The surface this binder covered was mostly a greasy stretch of helix, lined with leucines, a valine, a tyrosine and a phenylalanine, with basic side chains at its edges and a glycine-rich loop at its end. It belonged to a DUF7793 domain-containing protein from Flavobacteriaceae.

Our target had this sequence: MENNKKCNKAKFWLDQDILFCKFKKGQCTKKFREEFSEDYVKTISSLSGDSYFPLLVDLRALKAKQAFAVIQVIANNSELRSVILCKSFVVRSLYIRFVLLALGGIYDPIIPNKIYKNYNKAISYSLETNQFFNALS

We began with this three-helix minibinder of 79 residues: SEEALKKEIEEARKEVKELIKDYPKELREAMMKFLKDVGDFFVKHPKELEKKEEEITAKLGLFGINFKRALAILAPELQ

Structure prediction before any mutation:
């Protein structure tokens, strides 16, 4: 079965028990919040099935304005609470990461949100989250 | 380049300004001043920020905690 699913602006796949969501270069529409709830969450749920995996969102192809728009929608989405273990966002700029850390109190969902410049650190965090979750079950 | 970095910083600050536009004035000004100071330091000392990433991350996290506490007091409807 193909673990690779698509929405207009992003590619999804499951690898090493991590749900990847990689955004393409481009712009998010004003309807992205609705689109995320209706299409993206459904796609993520389809890939995870009856399991729970970390979500890794790769935003490196996006410029700052679009990355902020995407992060605000995904980080504050309450529907993901029942689908994934955590959220990791990979951004292209260390300054953007610092801005988002300063804003930490603005988005404080039950599911942790982590922001990385370094892709491999996001992978490591996701793998550690899986190990912790598996040890509890 | 320095010019590209400055443009990125200004664009990011514009996005934050929009995100918090409904917050109390004093909090909006505090966040924008803080982000300006961080941006100015980053432009002048980019390698220093990378070398001290964990120390800077802790200070940014503390600012965020205090900002959230003040927001809860001044505008609890916004969380």
């Amino acid at each position: 079965m193909e673990n690779n699913k698509k929405c207009n602006k992003a590619k999804f796949w499951l690898d090493q028990d991590i749900l990847f969501c990689k955004f393409k270069k481009g712009q998010c529409t004003k309807k992205f919040r609705e689109e995320f709830s209706e299409d993206y969450v459904k796609t993520i749920s389809s890939l995870s099935g009856d399991s729970y995996f970390p979500l890794l969102v790769d935003l490196r192809a996006l410029k700052a304005k679009q990355a902020f728009a995407v992060i605000q929608v995904i980080a504050n989405n309450s529907e993901l609470r029942s689908v994934i273990l955590c959220k990791s966002f990979v951004v292209r700029s260390l300054y953007i990461r610092f801005v988002l850390l300063a804003l930490g109190g603005i988005y404080d969902p039950i599911i942790p949100n982590k922001i990385y410049k370094n892709y491999n650190k996001a992978i490591s965090y996701s793998l550690e989250t899986n190990q912790f979750f598996n040890a509890l079950s | 380049s320095e010019e590209a970095l400055k443009k990125e910083i200004e664009e990011a600050r514009k996005e934050v300004k929009e995100l918090i536009k409904d917050y109390p004035k004093e909090l909006r000004e505090a966040m924008m001043k803080f982000l300006k100071d961080v941006g100015d330091f980053f432009v002048k000392h980019p390698k220093e920020l990378e070398k001290k990433e964990e120390e800077i991350t802790a200070k940014l996290g503390l600012f965020g905690i205090n900002f959230k506490r003040a927001l809860a007091i001044l505008a609890p409807e916004l969380q």

Every structure and outcome here was computed, and none was measured in a lab. Each mutant was made from the best design so far, which I'll call the baseline, and ranked against it. Residues are the binder's unless I assign them to the target.

## Mutant 1: E15Q and V16M

We started on the first helix with E15Q and V16M. E15 had rested against target K65 and F68, and V16 against target L103. As long as these swaps were included, the binder was predicted to underperform the baseline. Both new residues kept the same partners, and although Y23 lost target I106, the contacts offered no clear explanation.

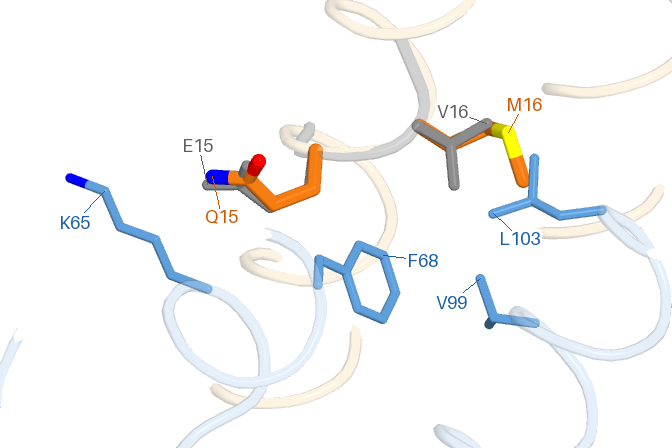
E15Q and V16M beside target K65, F68, V99 and L103, with old side chains in gray, new ones in orange and target residues in blue. Each close-up shows one of several predicted models, with close polar atoms joined by dashes; the text goes by what most predictions agree on, which may be fewer bonds.

## Mutant 2: R13V and E53I

Next came R13V and E53I. R13 had only grazed target Y95, while E53, on the third helix, lay against target L94 and F98 and formed a salt bridge with target R97. This mutant was predicted to associate far less readily than the baseline, and no reliable complex emerged. Losing the salt bridge was a plausible cause, though R13V may have contributed.

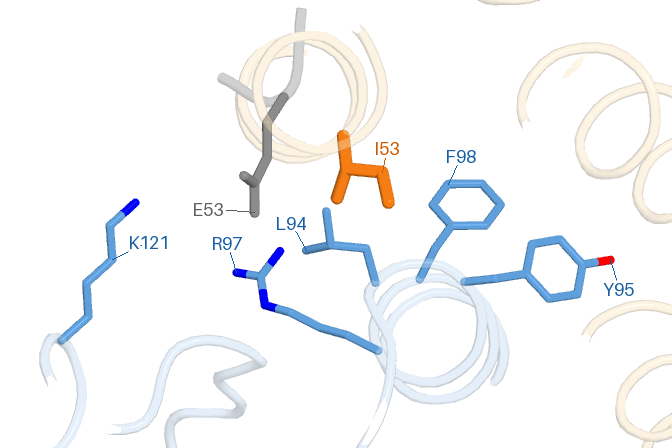
E53I with target L94, Y95, R97, F98 and K121.

## Mutant 3: G61E

G61E replaced a third-helix glycine that just brushed target L101. Given this swap, the model expected greatly improved binding, and the mutant became our baseline. Yet the glutamate hardly touched that leucine either. K68 gained target G104 and Y23 lost target I106, which scarcely explained so large a change. Glycine's flexibility makes helix formation costly, so replacing it may have steadied the helix.

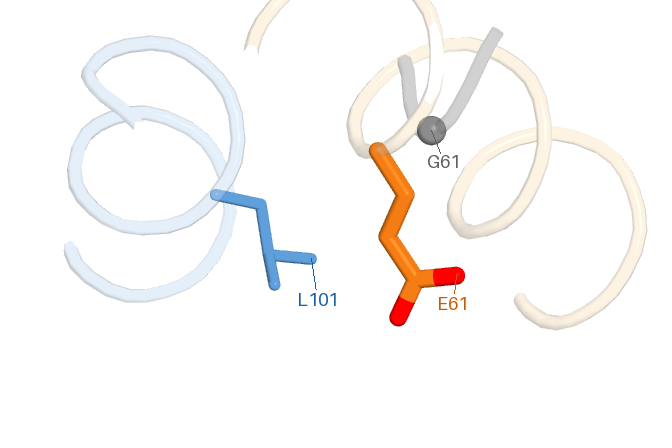
G61E next to target L101.

## Mutant 4: A12S and E15D

A12S and E15D took us back to the first helix, where A12 met target Y95 and E15 met target K65 and F68. With both included, the binder was predicted to track the baseline closely, so neither was kept. The serine retained target Y95. The shorter aspartate gave up target F68 but hydrogen-bonded to the backbone of target K65, perhaps an even trade.

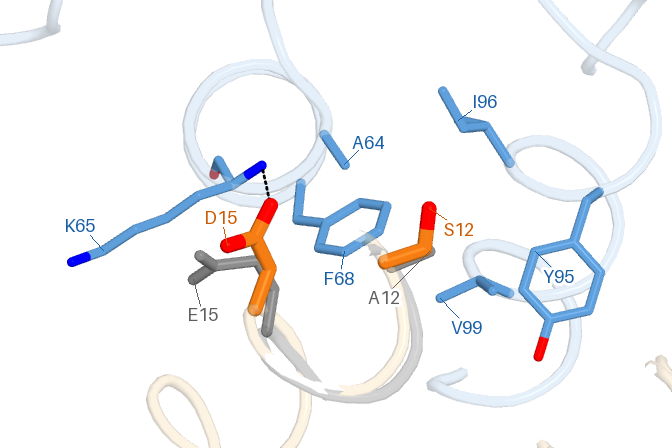
A12S and E15D among target K65, F68, Y95 and their neighbors.

## Mutant 5: F42I and E53W

Here F42I was paired with E53W. F42, on the second helix, had covered target L94 and Y95, while E53 touched target L94 and paired with target R97 and K121. The modelled association was far poorer than the baseline's, with no trustworthy arrangement to inspect. Tryptophan could not supply the negative charge, nor isoleucine the aromatic face, and either loss might have been responsible.

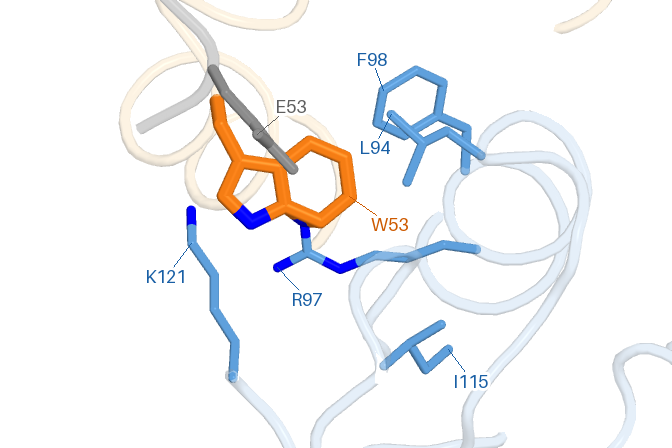
E53W with target L94, R97, F98, I115 and K121.

## Mutant 6: I9W

I9W enlarged a first-helix residue that leaned on target Y95. Given the tryptophan, the model expected diminished binding. The new ring reached target Y95, F98 and V99, but F42 lost target L94 and Y95, and the backbone of L35 lost its hydrogen bond to that tyrosine. The extra bulk apparently won its contacts at the neighbors' expense.

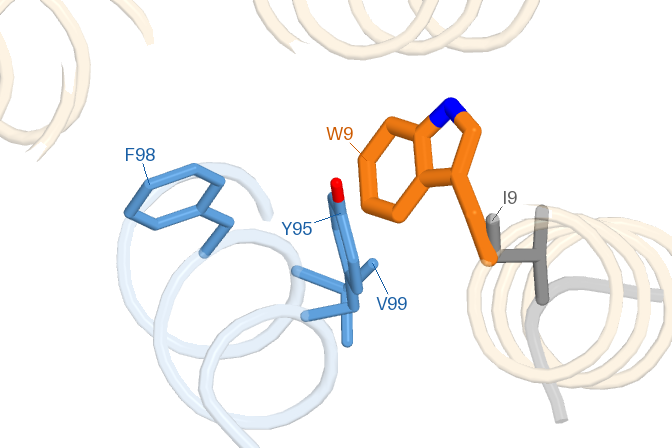
I9W against target Y95, F98 and V99.

## Mutant 7: M31R and F42I

M31R and F42I both fell on the second helix, where M31 had covered target A102 and L103, and F42 target L94 and Y95. As long as it carried this pair, the binder was predicted to fall far short of the baseline. The arginine only skimmed the methionine's partners, and the isoleucine shifted to target Y95 and F98. A charge beside a nonpolar patch could have been costly, but so could the missing ring.

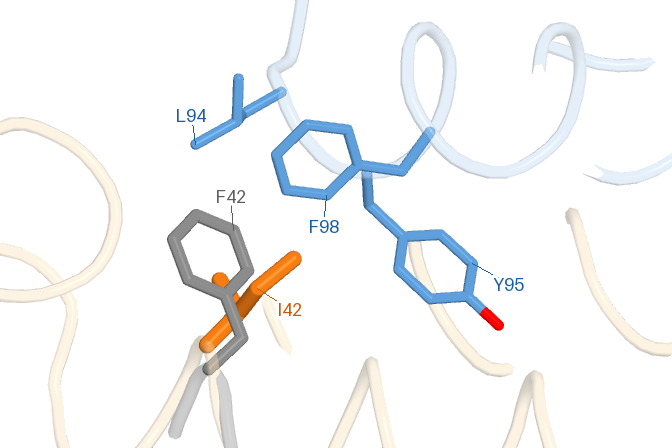
F42I beside target L94, Y95 and F98.

## Mutant 8: T57A and K68N

On the third helix came T57A and K68N. T57 had hydrogen-bonded to target R97 and touched target L101, while K68 lay over target G104 and G105. This mutant was predicted to associate more readily, and both swaps joined G61E in the baseline.

The asparagine hydrogen-bonded to the backbone of target L103, a job that suits a short amide near a helix end. The alanine made little contact, but nearby E54 gained salt bridges to target R97 and K121, possibly because it had more room. Either swap could have supplied the benefit.

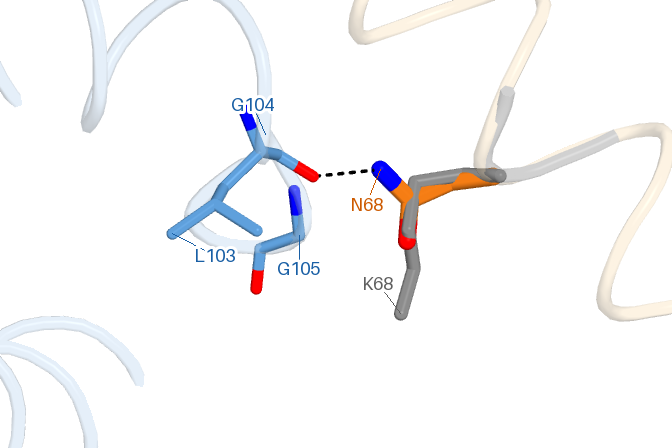
K68N near target L103, G104 and G105.

## Mutant 9: L49I and E54K

L49I altered a third-helix residue in faint contact with target L94 and F98, and E54K reversed the charge that paired with target R97 and K121. Given both, the model expected essentially unaltered binding, and the baseline stood. The isoleucine settled on target F98, while the lysine had no lasting partner. A new salt bridge from E11 to target K63 may have compensated, or E54's bridges may have mattered little.

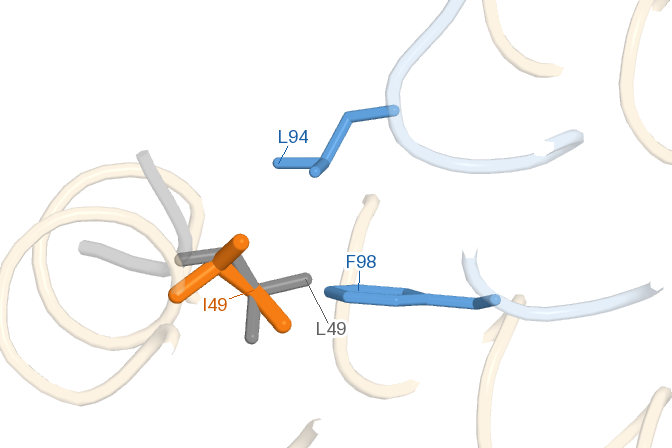
L49I with target L94 and F98.

## Mutant 10: L60W and E61L

L60W and E61L changed adjacent third-helix residues. Both had touched target L101, and L60 also met target F98. With these swaps included, the binder was predicted to trail the baseline. The tryptophan held only target F98, and the new leucine barely reached target L101. The large ring may have fitted poorly, though its effect could not be separated from losing the glutamate.

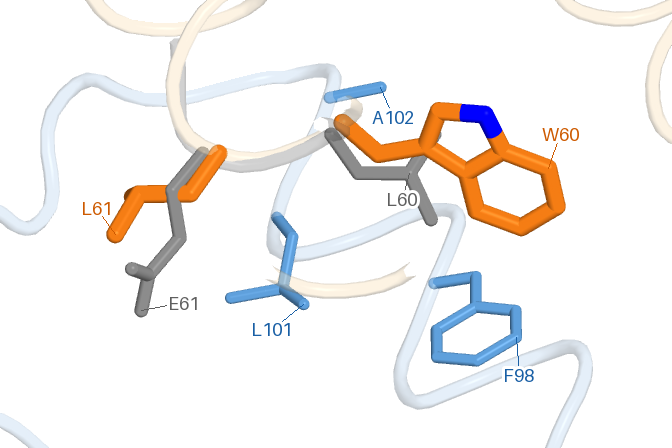
L60W and E61L facing target F98, L101 and A102.

## Mutant 11: L19V and G64L

L19V shortened a first-helix contact with target L103, and G64L added a side chain where the third helix skimmed target L101 through G104. The result was predicted to associate far less readily than the baseline. The valine kept its partner and the leucine met target A102, but M31, F34 and L35 lost target L103, A102 and V99, respectively. The leucine may have wedged the second helix away from the target, although neither swap was tested alone.

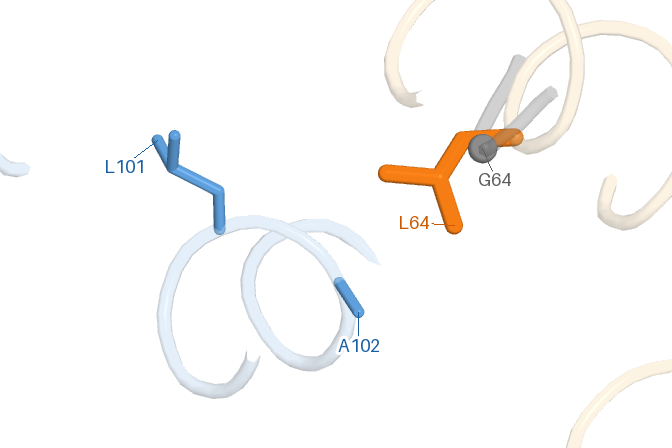
G64L beside target L101 and A102, with the old binder laid onto the new pose.

## Mutant 12: E53N

E53N changed just the glutamate that lay on target L94 and F98 and paired with target R97. Given this swap, the model expected weaker binding. The asparagine kept target L94, lost target F98 and offered the arginine a hydrogen bond in place of a salt bridge. This suggested that glutamate's charge, its reach or both were useful here.

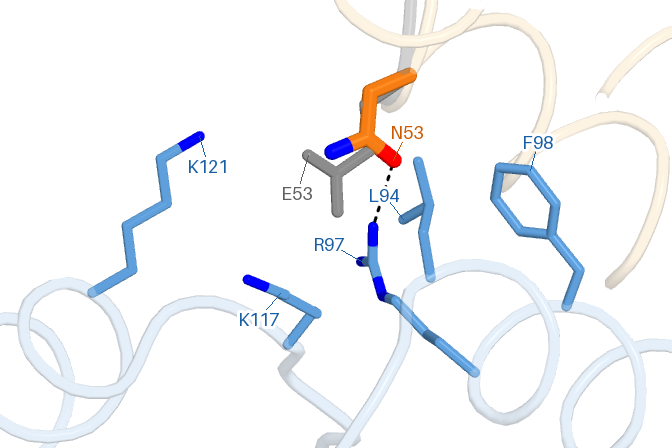
E53N with target L94, R97, F98, K117 and K121.

## Mutant 13: A12I and F67M

Then we had A12I and F67M. A12 sat on target Y95, and F67, on the third helix, grazed target A102 and L103. With both present, the binder was predicted to keep pace with the baseline, which stayed in place. The methionine remained peripheral, while the isoleucine added target A64, F68, I96 and V99. Touching more of the target evidently did not guarantee a better design.

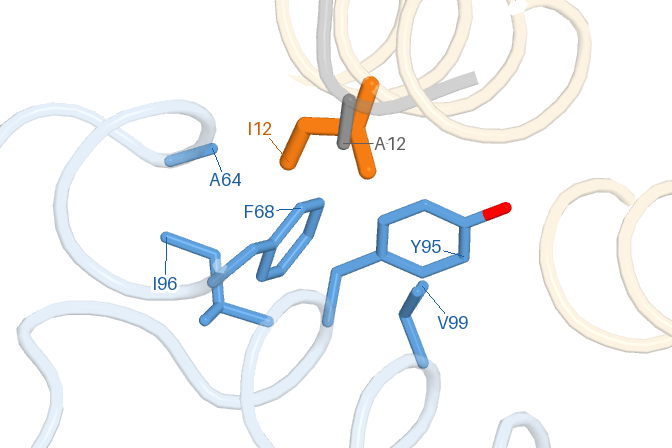
A12I among target A64, F68, Y95, I96 and V99.

## Mutant 14: L49A

L49A trimmed the leucine that brushed target L94 and F98. This mutant was predicted to associate about as readily as the baseline and was not carried forward. The alanine still grazed target L94, and there had probably been little to lose.

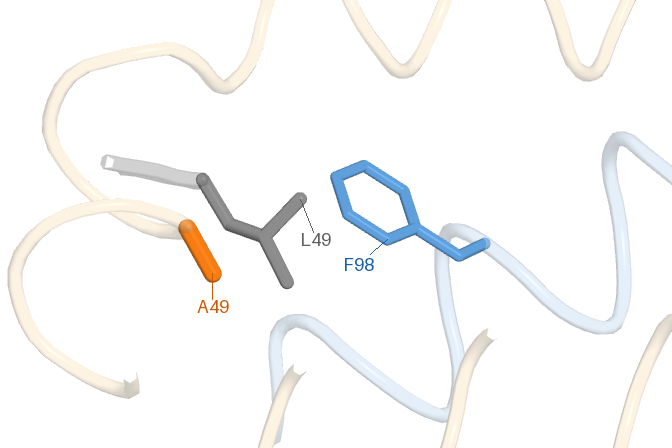
L49A near target F98.

## Mutant 15: E8L

E8L replaced a first-helix glutamate that hydrogen-bonded to target S93. Given the leucine, the model expected much the same binding, so the baseline held. The new side chain rested on target I96, and that nonpolar contact may have offset the lost bond.

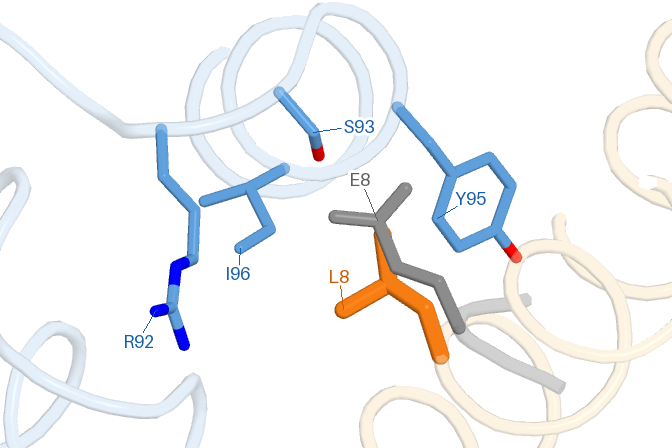
E8L beside target R92, S93, Y95 and I96.

## Mutant 16: E53D and A57M

E53D shortened the glutamate spanning target L94, R97 and F98, while A57M enlarged an alanine that hardly reached target R97, F98 and L101. As long as both were included, the binder was predicted to lag far behind the baseline. The aspartate kept the salt bridge but lost the nonpolar contacts, and the methionine pressed against the residues alanine had skimmed. Reduced reach, crowding or both may have been to blame.

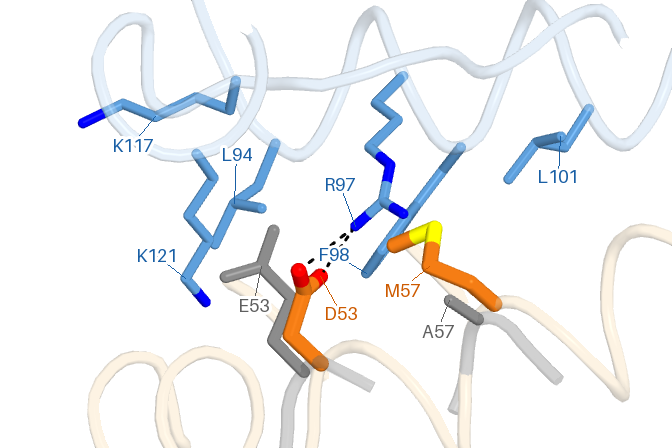
E53D and A57M with target L94, R97, F98 and L101.

## Mutant 17: L60A

L60A cut back the leucine lying on target F98 and L101. This mutant was predicted to associate more readily, and it became the baseline. The alanine kept only target F98, but over on the first helix, R13 settled onto target Y95 and E15 hydrogen-bonded to the backbone of target A64 and K65. A smaller side chain perhaps let the whole binder seat better, consistent with the setback for the pair containing L60W.

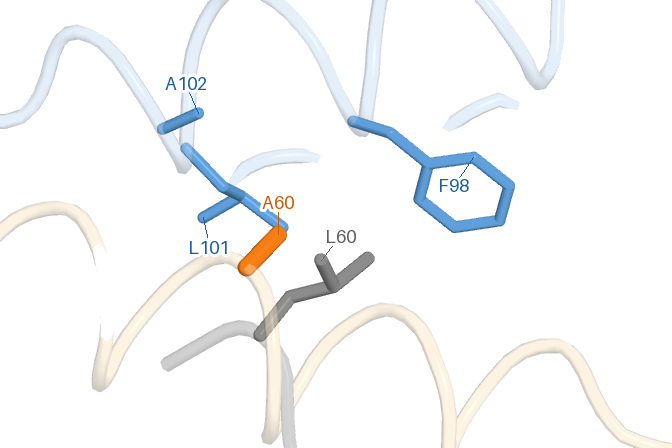
L60A facing target F98, L101 and A102.

## Mutant 18: M31Q

M31Q put an amide where methionine had covered target A102 and L103. Given this swap, the model expected roughly unchanged binding, and the methionine stayed. The glutamine lost target L103 but still lay on target A102 and hydrogen-bonded to its backbone, which plausibly balanced the loss.

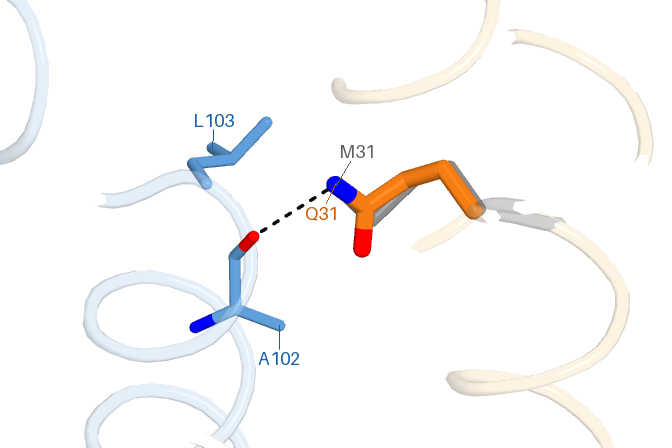
M31Q beside target A102 and L103.

## What the predictions favored

The best design overall was mutant 17, carrying T57A, L60A, G61E and K68N, and its predicted binding ranked far above that of the start.

Its sequence was: SEEALKKEIEEARKEVKELIKDYPKELREAMMKFLKDVGDFFVKHPKELEKKEEEIAAKAELFGINFNRALAILAPELQ

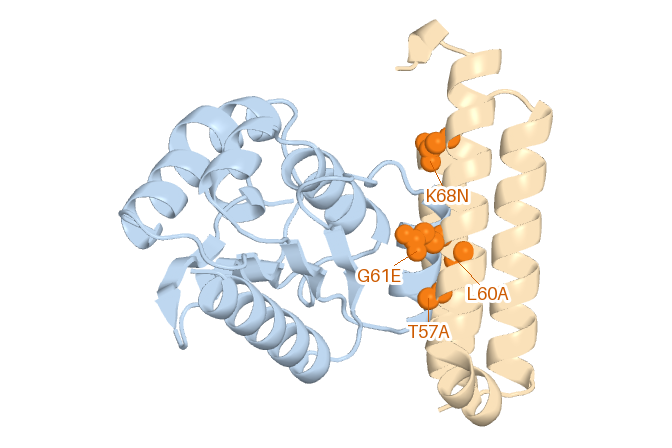
The whole final complex, with the target in pale blue, the binder in pale orange and the side chains that differ from the start as orange spheres.

So what did this target want? The predictions favored a nonpolar cover for its exposed helix. I9, A12, V38 and F42 surrounded target Y95, I56 and its neighbors met target F98, and V16, M31, F34 and L35 covered target V99, A102 and L103. The clearest polar preference was glutamate at 53, long enough to lie on target L94 and F98 while pairing with target R97.

Further along the third helix, they favored a small residue at 60 and glutamate over glycine at 61. Alanine at 57 and a backbone-bonding asparagine at 68 were favored as a pair. Positions 8, 12, 49 and 54 appeared tolerant, and 31 accepted a neutral amide.

The predictions argued against tryptophan at 9 and asparagine at 53. Less certainly, because the swaps came in pairs, they also argued against arginine at 31, losing the ring at 42, and bulk at 57, 60 or 64, where the third helix seemed to need room to lie close to the target.